Reworking a minibinder against a secreted Bacteroidota protein

The target was a secreted protein from Bacteroidota, possibly a single domain of it: MKTILTTITFLFLSSLVFSQSCEEQIEYLEDNYYGSTYSSPLSTAISQVTFYEATIDYSTIYFAVVCFKSKYSYGCSEYLYQVGSNTKYNYSLNYLDSAGKAFWSYIEPYGDNSPCAPDLD

The starting minibinder was: QSKKEMIKEMMEQTAGTKKMLAKFVKMLQKELKKASKEGQKEIEEMIKITMQIIEQLNDIFNMLLKLLNQ

All structures and effects on binding described here were computed, and none has been checked by experiment.

The first design replaced K to V at position 18 and K to W at 26 in helix 1, and M to V at 51 in helix 2. It scored far below the starting sequence and could not be placed reliably. Binder K18 had hydrogen-bonded to target Y95, K26 had formed a salt bridge with target D97, and M51 had rested against target Y89 and L93. Lost charge pairing or thinner packing could have been responsible.

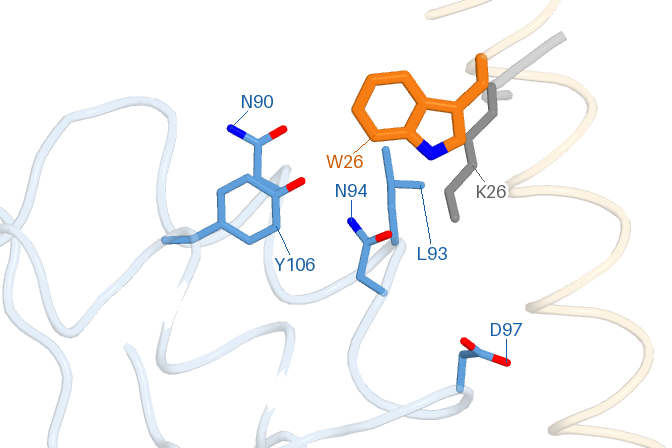
K to W at position 26 near target L93, N94 and D97, with the old side chain gray, the new one orange and target residues blue. Each close-up shows one of several predicted models, with close polar atoms joined by dashes; a bond that most other predictions lack is treated as absent in the text.

With F to Y at position 61 and L to K at 65, both in helix 2, the design scored far below the template, meaning the best design so far. Its placement was uncertain. Binder F61 had leaned on target P41 while L65 grazed target S39, so added polarity may have suited that patch poorly.

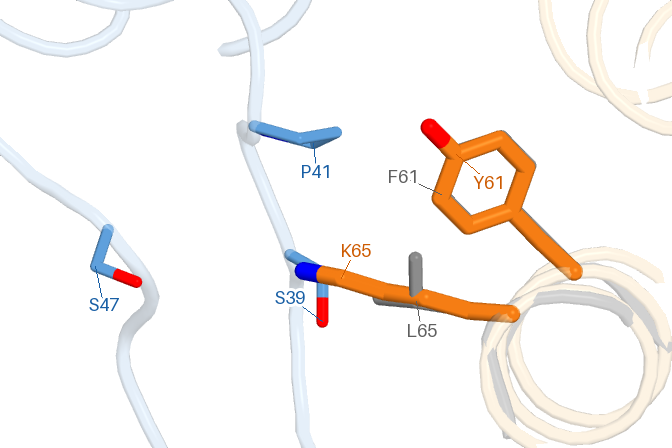
F61Y and L65K overlaid on the template's pose, near target S39 and P41.

Replacing D to V at position 59 and N to T at 62 in helix 2 scored far below the template, leaving no dependable pose. Binder D59 had only brushed target Y34, but N62 had hydrogen-bonded to target S39 and the T37 backbone. Shorter, branched threonine may have lacked the amide's reach.

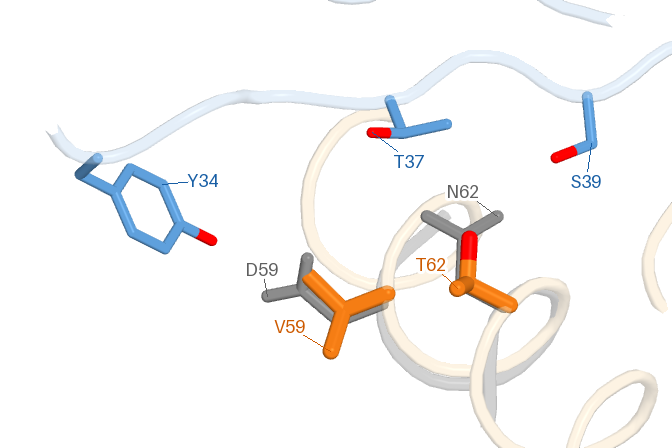
N62T and D59V overlaid on the template's pose, near target Y34, T37 and S39.

Next came K to A at position 8 and Q to D at 29 in helix 1, which scored far above the template and replaced it. Position 8 stayed off the interface. Binder Q29 had skimmed target L93, whereas D29 hydrogen-bonded to target Y89, against which binder V25 now also packed. A carboxylate is a good acceptor for a tyrosine hydroxyl, a plausible explanation, though neither replacement was tested alone.

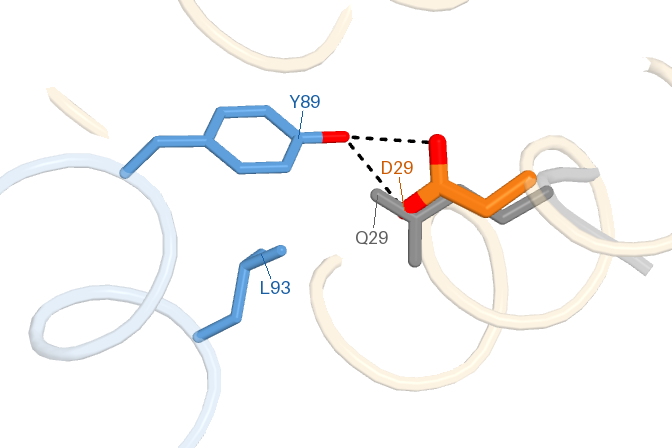
Q29D beside target Y89 and L93.

A design with K to Y at position 19, A to F at 22 and E to Q at 55 scored far below the template and had no convincing placement. Binder K19 had lain against target L96, A22 against target L93, and E55 loosely beside target Y38 and K88. A phenyl ring may not have fitted where alanine's methyl sat.

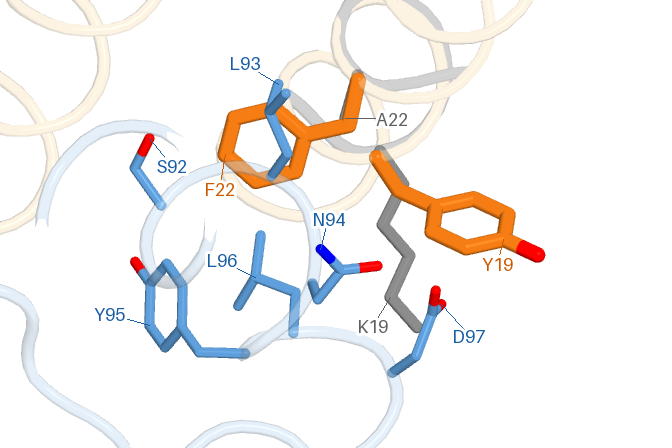
A22F and K19Y overlaid on the template's pose, near target L93, L96 and D97.

In helix 2, Q to S at position 52, D to R at 59 and K to A at 66 scored about level with the template and were not kept. Binder R59 turned a glancing contact with target Y34 into a hydrogen bond, without evident benefit. Positions 52 and 66 made no lasting contact.

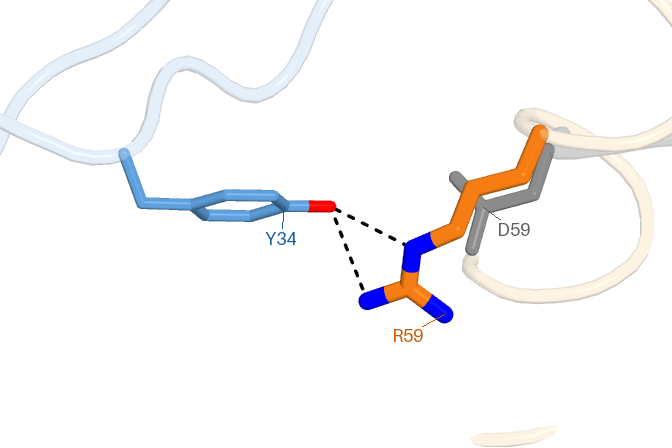
D59R beside target Y34.

Combining A to F at position 22, I to D at 47 and N to T at 62 scored far below the template, with no trustworthy pose. Binder I47, in helix 2, had packed against target Y89, where burying a charge would probably be costly. The other replacements had each appeared in poorly scoring designs, so the cause stayed unresolved.

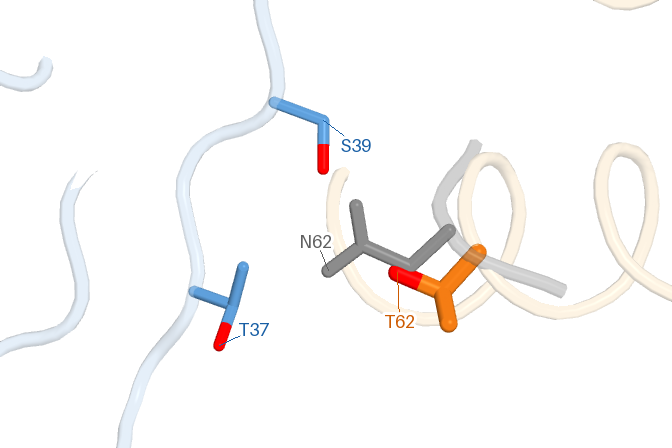
N62T overlaid on the template's pose, near target T37 and S39.

The helix 1 pair Q to S at position 13 and A to E at 15 scored below the template. Binder E15 packed against target L96, which alanine had hardly reached, and position 13 remained out of contact. Binder K26 gained a hydrogen bond to the target's L93 backbone, while binder L65 lost its packing against target P41. That loss may have outweighed the gains.

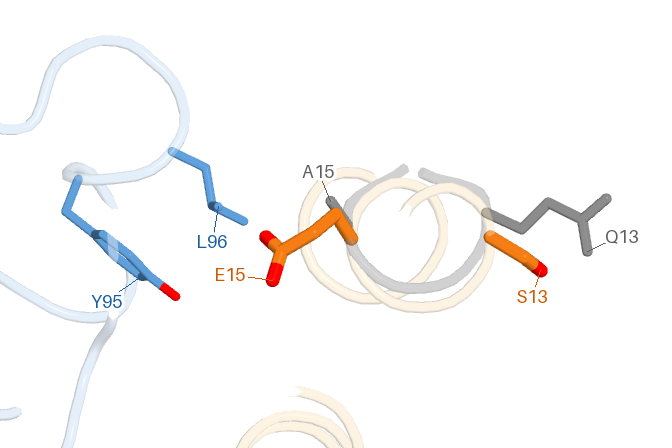
A15E and Q13S, with target Y95 and L96.

Changing G to K at position 39, I to A at 49 and I to T at 60 scored above the template, and all were carried forward. None of these helix 2 positions held a steady target contact, and binder K26 lost its packing against target L93, so the contacts did not explain the gain. An effect on the binder's own fold was possible.

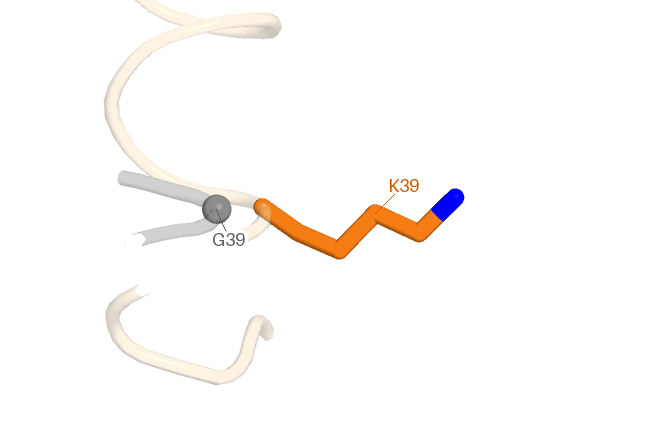
G39K, with no target residue close enough to draw.

The next design took A to M at position 15, T back to I at 60 and L to Q at 65, and scored far below the template. Binder M15 reached target L96, and I60 stayed off the interface. Binder Q65 traded packing against target P41 for a hydrogen bond to target S39, while binder F61 and N62 lost their S39 contacts. Glutamine may have competed with its neighbors, at a cost that a new salt bridge from binder E55 to target K88 did not cover.

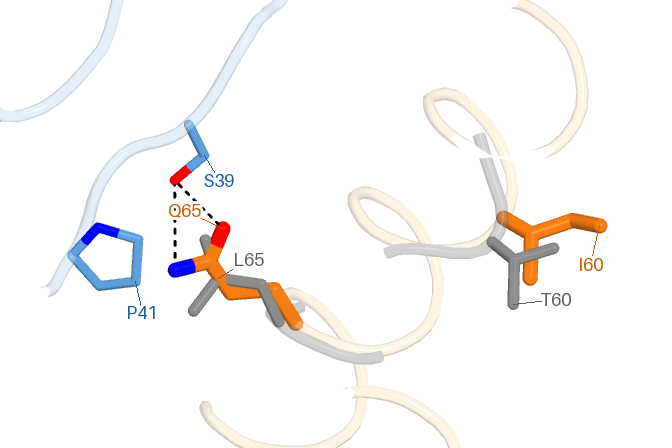
L65Q and T60I, with target S39 and P41.

Together, V to W at position 25, M to I at 51 and N to L at 62 scored far below the template and left the pose in doubt. Binder V25 and M51 had both met target L93, where bulk or branching might have crowded the fit. Leucine's side chain also could not supply N62's hydrogen bonds.

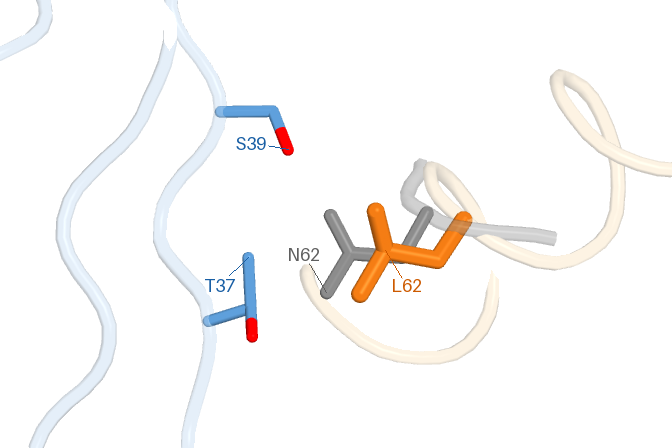
N62L overlaid on the template's pose, near target T37 and S39.

K to L at position 18 with N to H at 62 scored far below the template. Binder L18 still met target L96 but gave up the hydrogen bond to Y95. Binder H62 kept the bond to target S39 yet merely packed against T37. Binder N58 also lost its bond to the T37 backbone, and E55 switched from target Y38 to K88, suggesting that the ring disturbed the fit along the target's strand.

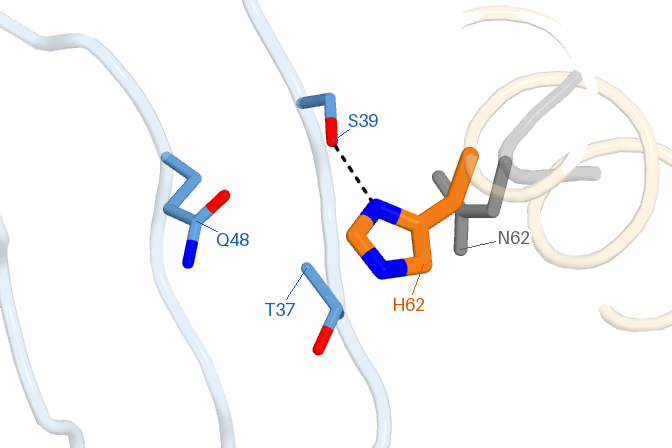
N62H near target T37, S39 and Q48.

A to E at position 15 with K to M at 18 scored above the template and took its place. Both new side chains packed against target L96, although the hydrogen bond from position 18 to target Y95 disappeared, as did binder F61's contact with target S39. Flexible, nonpolar methionine may have suited the leucine. Since E15 had scored lower when paired with S13, the gain probably involved M18 or the combination.

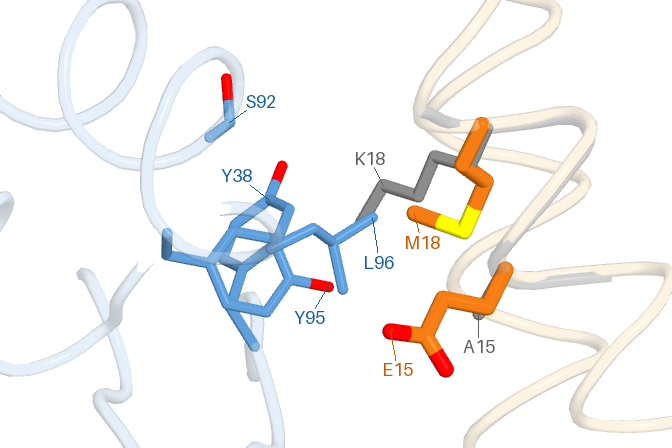
K18M and A15E near target Y38, Y95 and L96.

With D to G at position 29 and I to L at 47, the design scored below the template. Glycine removed the binder's hydrogen bond and packing from that position to target Y89, and L47 only grazed the ring that isoleucine had pressed against. Both changes pointed to a looser fit around Y89.

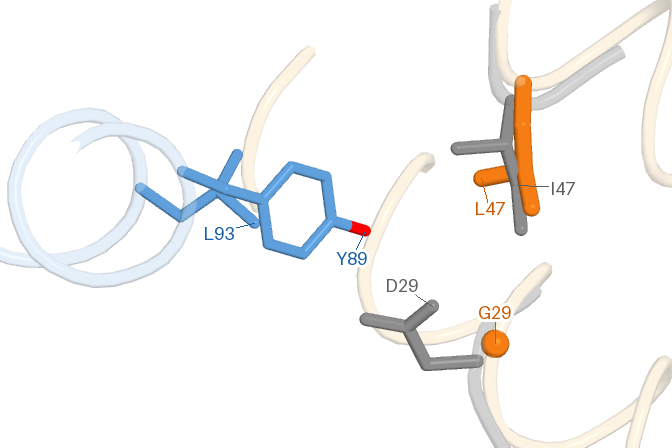
D29G and I47L near target Y89 and L93.

The replacements K to M at position 26 and I to F at 47 scored far below the template. Binder K26 had hydrogen-bonded to target N94 and the L93 backbone and paired with D97, none of which uncharged methionine reproduced. Binder F47 still met target Y89, but D29 lost its hold there, perhaps displaced by the larger ring.

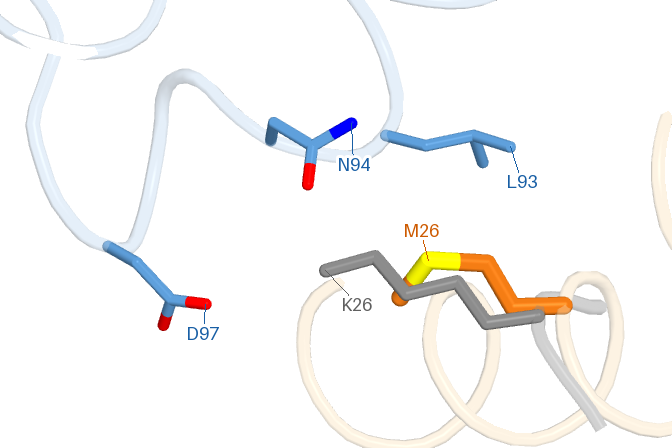
K26M near target L93, N94 and D97.

A design carrying A to L at position 22, K to L at 26 and D to F at 59 scored far below the template. Binder L22 kept contact with target L93, but L26 scarcely reached it and lacked lysine's polar bonds, a likely cost. Binder F59 found no steady partner, and D29 stopped packing against target Y89.

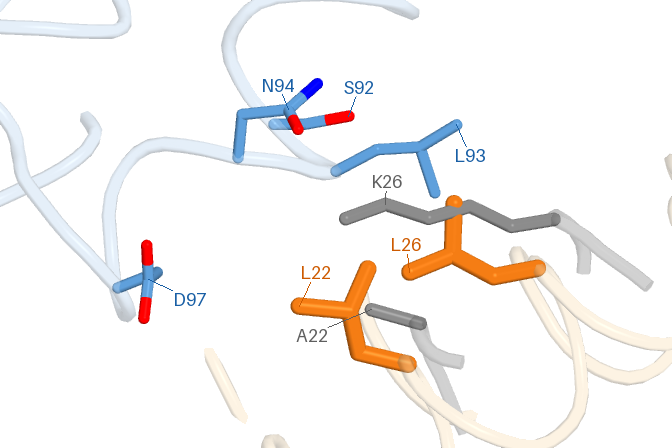
K26L and A22L near target L93, N94 and D97.

Q to S at position 13, Q to A at 40 and D to R at 59 scored about even with the template, which stayed. Binder positions 13 and 40 lay off the interface, and R59 only brushed target Y34, as aspartate had.

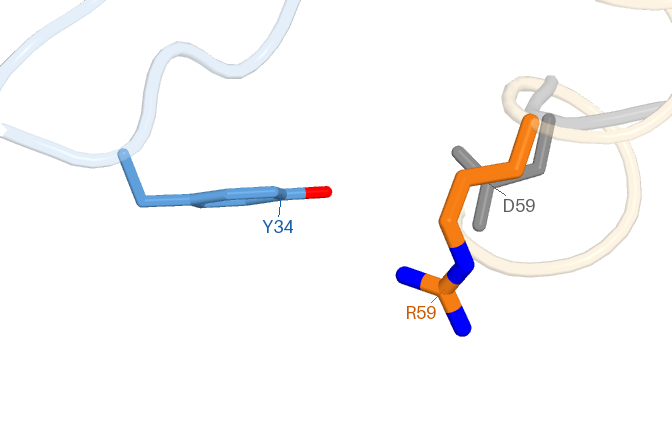
D59R near target Y34.

In helix 1, A to G at position 22 and V to L at 25 scored far below the template, and no reliable complex emerged. Binder A22 had sat against target L93, and V25 against target Y89 and L93. Glycine removes a methyl and tends to loosen helices, while leucine may have overfilled valine's space.

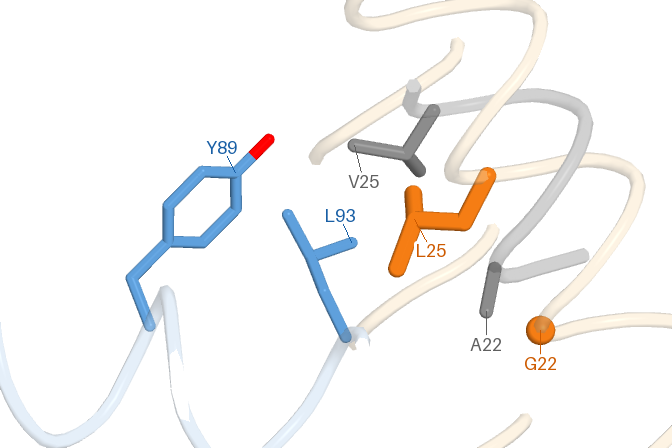
V25L and A22G overlaid on the template's pose, near target Y89 and L93.

The best design overall carried A8, E15, M18, D29, K39, A49 and T60, and scored far above the start with a confidently predicted interface: QSKKEMIAEMMEQTEGTMKMLAKFVKMLDKELKKASKEKQKEIEEMIKATMQIIEQLNDTFNMLLKLLNQ

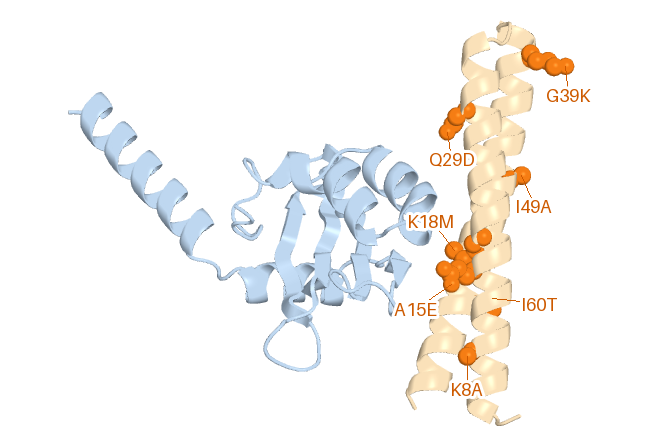
The final complex, with the target pale blue, the binder pale orange and side chains that differ from the start as orange spheres.

The predictions favored close packing over the target's helical Y89, L93 and L96. On the binder, that meant small A22 and V25, hydrophobic I47 and M51, and long side chains at E15, M18 and K19. Polar partners bordered this patch: an aspartate at binder position 29 for target Y89, a lysine at 26 for target N94 and D97, and a glutamate at 55 for target K88. Along the target's T37 to S39 strand, the models favored the amides of binder N58 and N62, with nonpolar F61 and L65 covering target P41 in the adjoining loop.

The predictions disfavored designs that replaced binder K26 or N62, resized A22 or V25, stripped contacts from target Y89, or made binder position 65 polar, while arginine at 59 brought no evident gain. Because every design changed several residues together, these preferences were inferred from combinations.